Mutating a minibinder against an Aureimonas DUF2267 protein

The target is a DUF2267 domain-containing protein from Aureimonas.

Target sequence: MSDLYDRLSASASLTPETAREAVGNILAFLRSQSDDPAVETMIAETPGADEAIGAAGDTEFGGGIMALGAKLMGLGLDMGQIRTVGEELVAFSKAHTDEATVSRAIASVPALAPFI

Starting binder: SRVLREIRRFADDAFEEFERLIEAGKADEENLNAFEDVLNEAFIKLRRYFLFLEKMYAIYGTEEIERLIDDTNRLAKYVVRRAAEIIEKYEAAQ

The predicted pose of the binder on its target:
């Protein structure tokens, strides 16, 4: 997971700590919004995902994508930085699981599709 | 931008309606859920416009498109901040 955060520091101009918080909130959101088993598989097989979720600190996403957006923008990210984090997280997860599992997980929460 | 003005008004209408209900002591959980649904739609509209502007910027690269991207991000931050204030007001009134 630290390699992902180092890449995000370069590509999205985020501190590693902010990148971890952003990733943790995206994954927590995905878990909170979906019953699809692919989400749990993606989280279980993505190195450091459980740790990032646990370290996020806000687990309530009442209000759906707005709650996630509010949290990420509250961390200081703009809409372009959010897209970069999402794209890099998806690529990282695909490399450690498989494309079909990650694609199914993301598709199970349609509100996320415009982010990626 | 007509798109941004319409999104702003869409969000502001929701802010005004829910805030009025809170101040009248009439806001309930159904009202909160409806408010959150409108906020979700506002954010989706902002995201779609943002992605469109990024594509236009990649093609044309003008300062005007860059300004519209900045305006879109500024409106998104406004929506988030106002929504948080109003939800906090709702919670305090419960």
């Amino acid at each position: 997971m630290s390699d992902l955060y180092d890449r995000l520091s370069a590509s999205a101009s985020l501190t590693p700590e902010t990148a971890r918080e952003a990733v943790g909130n995206i994954l927590a959101f995905l878990r909170s919004q979906s019953d699809d088993p692919a989400v749990e598989t993606m989280i279980a097989e993505t190195p450091g995902a459980d740790e990032a979720i646990g370290a996020a600190g806000d687990t309530e996403f009442g209000g759906g994508i707005m709650a996630l957006g509010a949290k990420l923008m509250g961390l200081g990210l703009d809409m372009g930085q959010i897209r970069t984090v999402g794209e890099e997280l998806v690529a990282f997860s695909k490399a450690h699981t498989d494309e079909a599992t990650v694609s199914r997980a993301i598709a199970s929460v349609p509100a996320l599709a415009p982010f990626i | 931008s007509r798109v941004l003005r319409e999104i702003r008004r869409f969000a502001d209408d929701a802010f005004e309606e829910f805030e009025r209900l809170i101040e009248a002591g009439k806001a309930d959980e159904e009202n909160l859920n409806a408010f959150e649904d409108v906020l979700n739609e506002a954010f989706i509209k902002l995201r779609r416009y943002f992605l469109f502007l990024e594509k236009m910027y990649a093609i044309y690269g003008t300062e005007e498109i860059e300004r519209l991207i900045d305006d879109t991000n500024r409106l998104a931050k406004y929506v988030v901040r106002r929504a948080a204030e109003i939800i906090e007001k709702y919670e305090a009134a419960q």

Every structure and every effect on binding described here comes from computational prediction, and none has been measured.

Round 1 makes R47Q in the binder's second helix, and it is predicted to improve binding greatly. The arginine hydrogen-bonds to the backbone of target P114 and F115, but it also holds a positive charge near target R83. Glutamine stays against target M79, P114 and F115 without that charge, so relief of repulsion is the likely benefit. Binder L46 also reaches target M79, and binder N40 gains a hydrogen bond to the backbone of target I65. This design becomes the incumbent, the best so far and the base for further mutations.

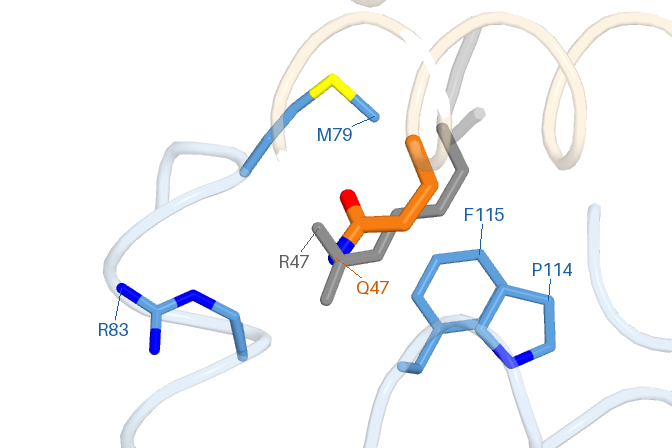
R47Q beside target M79, R83, P114 and F115, with the old side chain in gray, the new one in orange and target residues in blue. Only one of the repeated predictions is pictured each time, with dashes for its possible hydrogen bonds; the description keeps to bonds found in a majority of the models.

Round 2 tries L39F, also in helix 2, and the result is expected to be a much weaker binder. Leucine rests on target M66, while phenylalanine touches I65 as well. However, neighboring binder N40 loses its hydrogen bonds to the backbone of those residues, suggesting that the ring fits only by disturbing a polar anchor.

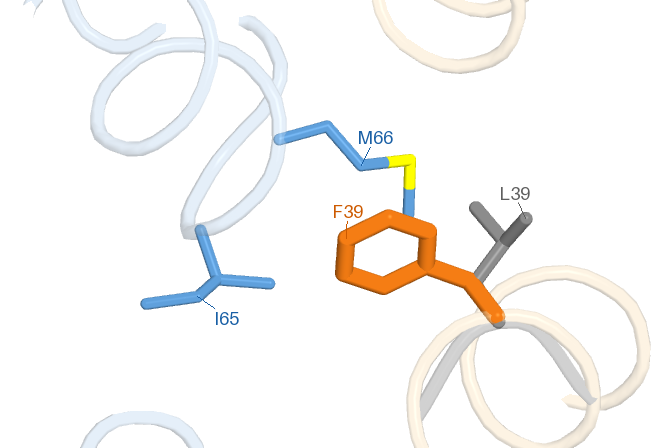
L39F with target I65 and M66, the old binder overlaid on the new pose.

In round 3, F43L is predicted to impair binding severely. From helix 2, the phenylalanine spans target M66, G69, M73 and F115. Leucine reaches only M66 and F115, and binder N40 again lets go of target I65 and M66. Since glycine has no side chain, target G69 probably leaves a hollow that the ring fills better.

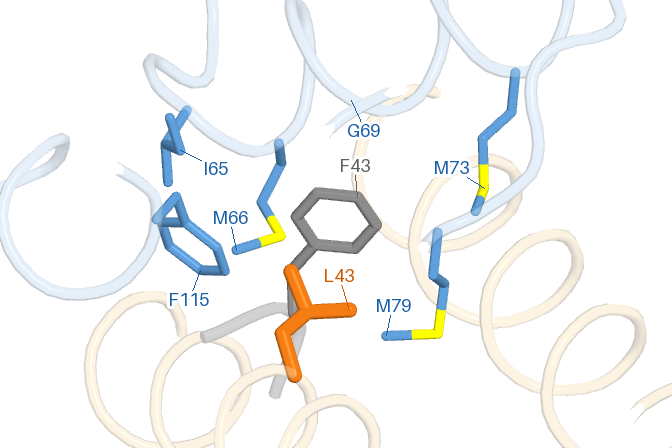
F43L among target I65, M66, G69, M73, M79 and F115.

Round 4 pairs A76I with K77Q in helix 3, giving what is expected to be a far weaker binder. In the incumbent, A76 sits against target M73 and M79, and K77 just grazes M73. The mutant cannot be placed reliably on the target, so there are no new contacts to read. Crowding by isoleucine is plausible, but the mutations cannot be judged separately.

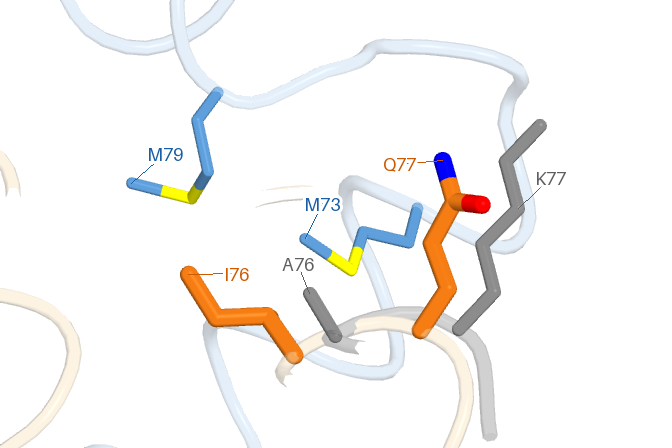
A76I and K77Q with target M73 and M79.

Round 5 introduces N73H in helix 3, which is predicted to impair binding sharply. Both side chains touch target D78 and M79, but only asparagine hydrogen-bonds to the M79 backbone. Binder L46 also loses contact with that methionine. Histidine can form hydrogen bonds too, so the small amide's geometry seems to be what counts.

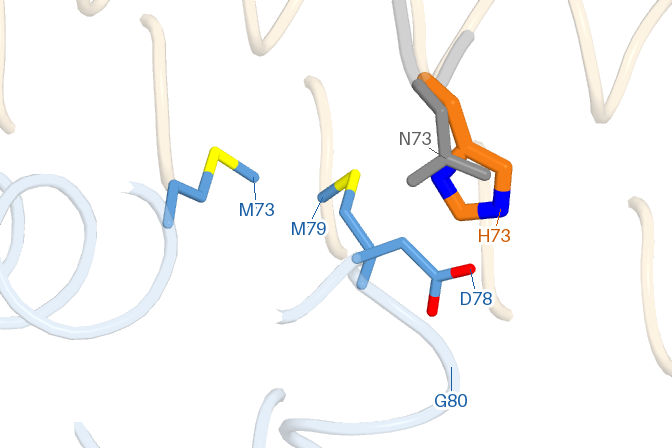
N73H near target M73, D78, M79 and G80.

With A76V, round 6 is expected to yield a weaker binder. Valine keeps alanine's contacts with target M73 and M79, but binder F43 loses the former and binder L46 the latter. The extra bulk appears to wedge other side chains away from these methionines.

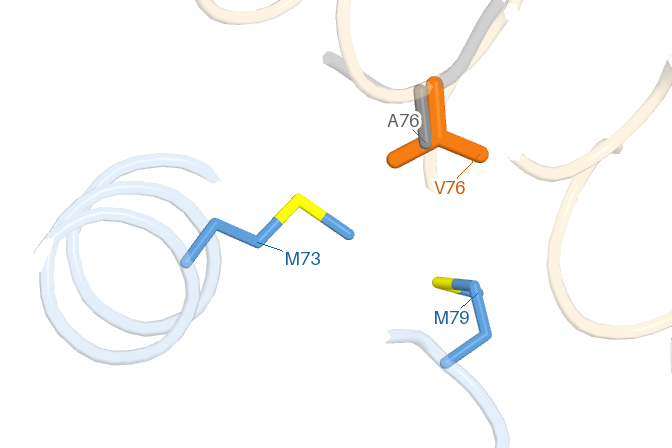
A76V with target M73 and M79.

Round 7 tests F43Y, and the added hydroxyl is predicted to impair binding. Tyrosine retains target M66 and F115 but trades G69 and M73 for M79. Binder Q47 loses target F115, and binder N40 loses its hydrogen bond to target I65. A polar tip probably sits poorly in this greasy patch.

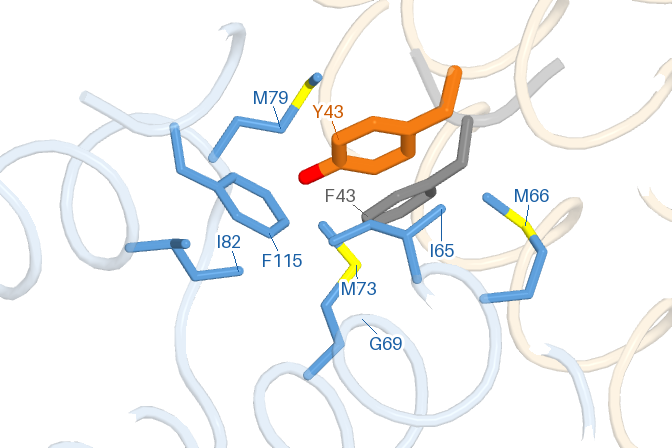
F43Y among target I65, M66, G69, M73, M79, I82 and F115.

The F43I design of round 8 is expected to be a weaker binder. Isoleucine only brushes target M66 and F115, without the ring's reach to G69 and M73, and binder N40 detaches from target I65 and M66. Hydrophobicity alone seems insufficient here.

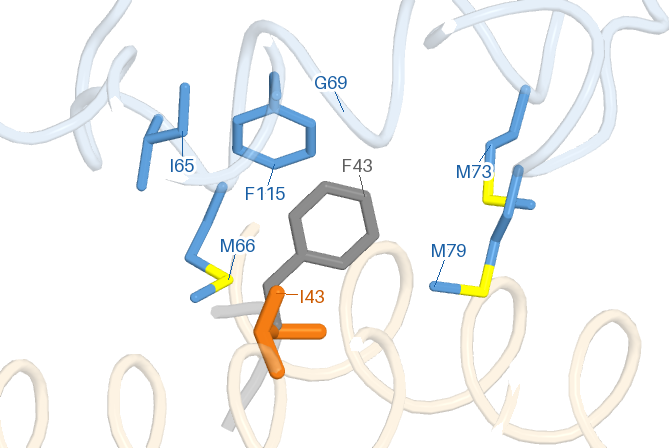
F43I with target I65, M66, G69, M73, M79 and F115.

Round 9 puts R48P into helix 2 and is predicted to impair binding heavily. Arginine leans on target P114, whereas proline finds no lasting partner. Binder N40 also loses target I65, and binder F43 loses target G69. Proline lacks the backbone NH that a helix relies on, so distortion could explain these more distant losses.

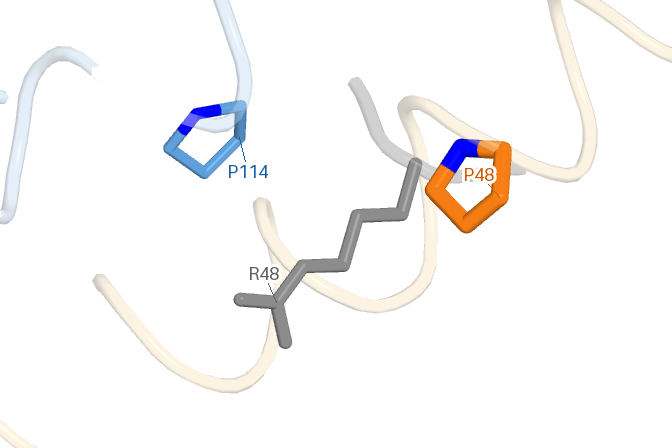
R48P next to target P114.

In round 10, Q47E is predicted to impair binding. Glutamate forms a salt bridge with target R83, but glutamine's contacts with target M79, P114 and F115 disappear. The charge pair apparently does not repay the lost packing, and the neutral amide fares better than either charge tried here.

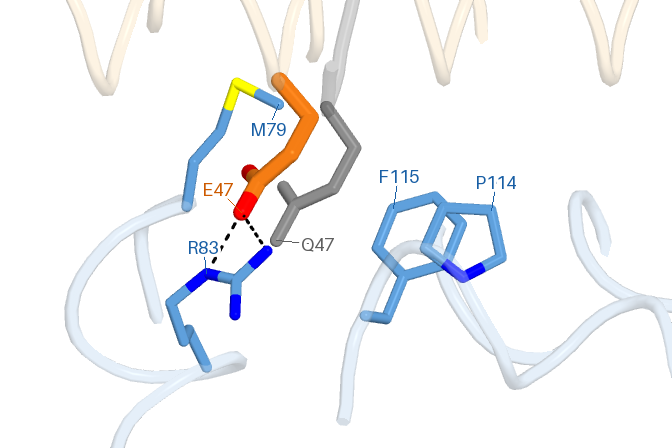
Q47E with target M79, R83, P114 and F115.

Round 11 makes L46F in helix 2, and a weaker binder is expected. Either residue touches target M79, but with the ring present binder A76 no longer does. Although binder K77 picks up target D78, the larger side chain may spoil the shared fit around the methionine.

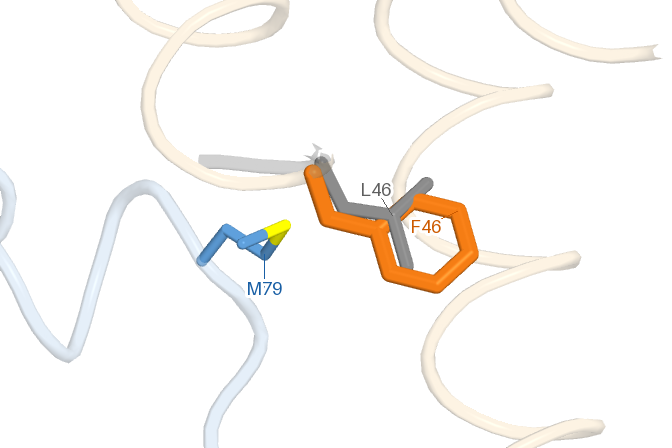
L46F beside target M79.

Round 12 brings K77R, which is predicted to improve binding. Where lysine hardly meets target M73, arginine lies against it and hydrogen-bonds to the backbone of target L77, in a loop. Binder F43 gains target M79 as well. Arginine's longer reach and additional donors probably account for this, and R77 joins Q47 in the incumbent.

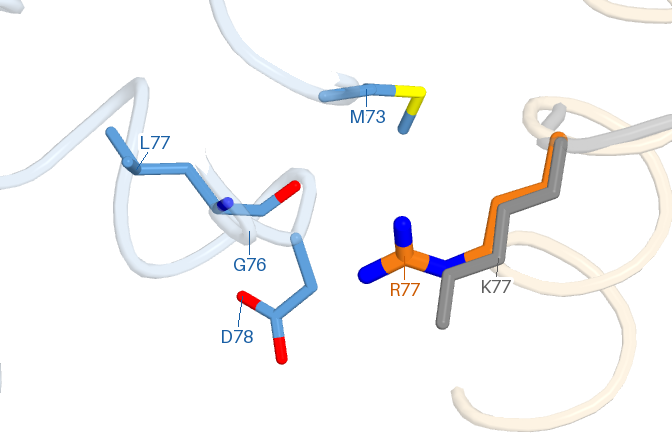
K77R with target M73, G76, L77 and D78.

Round 13's L39K is expected to give a much weaker binder. Lysine touches target M66 as leucine does, but placing a charge against a nonpolar side chain is likely costly. Binder R77 also loses its hydrogen bond to target L77, a distant change that the local contacts do not explain.

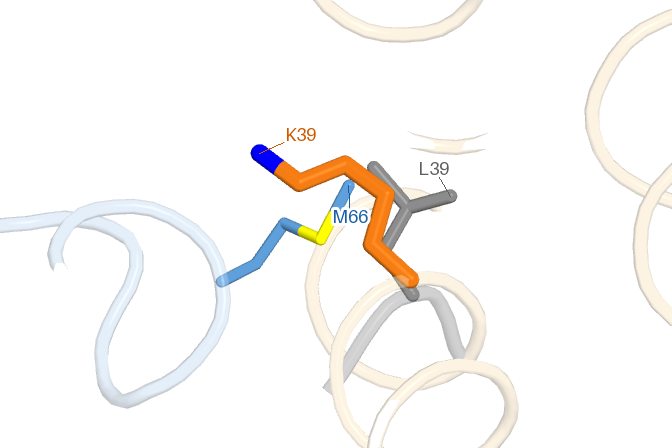
L39K beside target M66.

Round 14 combines L39M and N40S, and this design is expected to be a stronger binder. Methionine preserves the contact with target M66 using a flexible, uncharged chain. Serine keeps asparagine's hydrogen bonds to the backbone of target G63 and M66 while giving up I65. The contacts offer no clear reason for the gain, and neither mutation is tested alone. Both pass into the incumbent.

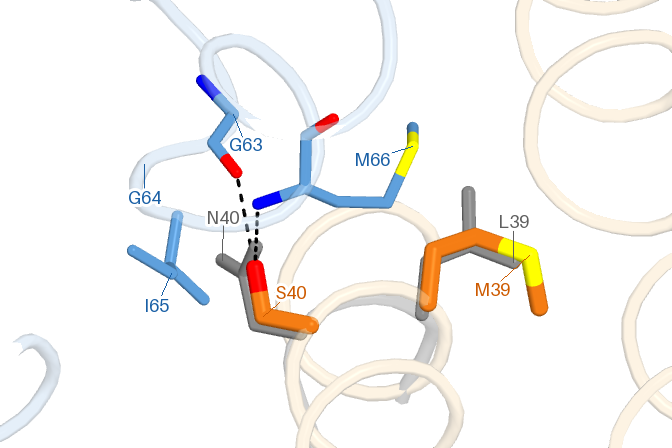
L39M and N40S with target G63, G64, I65 and M66.

In round 15, R48M and A76V together are predicted to impair binding greatly. Arginine's faint touch on target P114 gives way to no consistent contact. Valine still meets target M73 and M79, but binder F43 and L46 lose them as in round 6, and binder R77 loses a hydrogen bond it now makes to the M73 backbone. That earlier result implicates the valine, while the share of R48M is unknown.

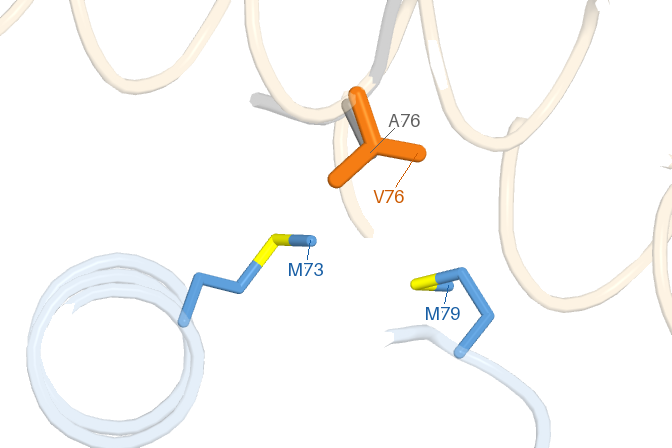
A76V alongside target M73 and M79.

Round 16 tries V80T in helix 3, which is predicted to leave binding essentially unchanged. Valine contacts target M66, A70 and M73. Threonine keeps M66 and A70, while both it and binder F43 lose target M73. Its similar branched shape may be enough to compensate, and the incumbent keeps valine.

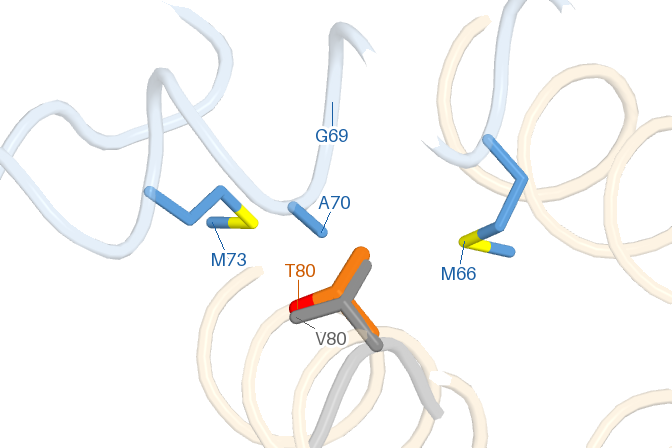
V80T with target M66, G69, A70 and M73.

Round 17 makes F50Y in helix 2 and is predicted to improve binding. Both rings lie against target M79 and G80. Binder E54 loses its salt bridge with target R83, and binder R77 its hydrogen bond to target M73, so the contacts leave the gain unexplained. The mutation is kept.

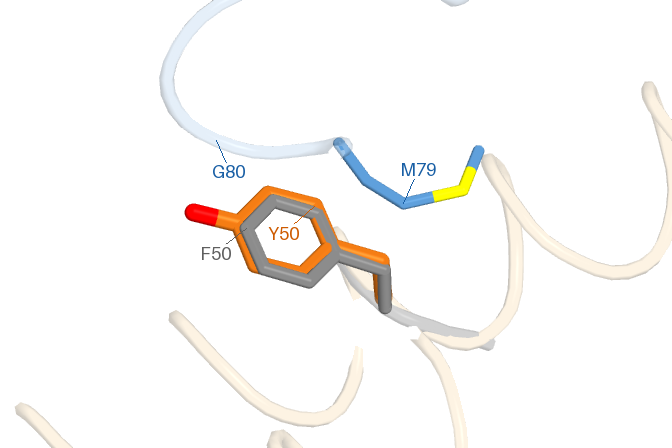
F50Y beside target M79 and G80.

The best design overall carries L39M, N40S, Q47 in place of R47, F50Y and K77R. Its interface is modelled with confidence, and it is expected to be a far stronger binder than the starting design.

Final binder: SRVLREIRRFADDAFEEFERLIEAGKADEENLNAFEDVMSEAFIKLQRYYLFLEKMYAIYGTEEIERLIDDTNRLARYVVRRAAEIIEKYEAAQ

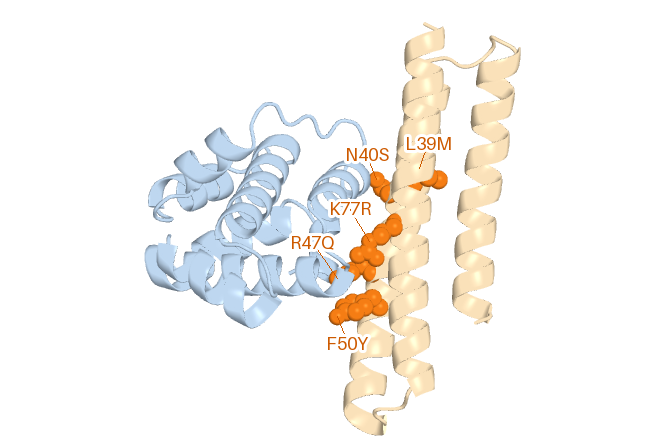
The whole final complex, with the target in pale blue, the binder in pale orange and side chains that differ from the start as orange spheres.

For this target, the predictions favor a close nonpolar fit over its M66, M73, M79 and F115, bordered by hydrogen bonds to its backbone. On binder helix 2, that means phenylalanine at 43, leucine at 46, neutral glutamine at 47 and tyrosine at 50, with methionine at 39 and serine at 40 supported as a pair. On helix 3, they favor asparagine at 73 for its backbone hydrogen bond, a small alanine at 76 and arginine at 77, while 80 accepts valine or threonine.

In the binder, the predictions disfavor a charge at 47, lysine or phenylalanine at 39, aliphatic residues or tyrosine at 43, extra bulk at 46, 73 or 76, and proline at 48. Salt bridges to target R83 appear dispensable, and a new contact seldom seems worth displacing a neighbor that already fits.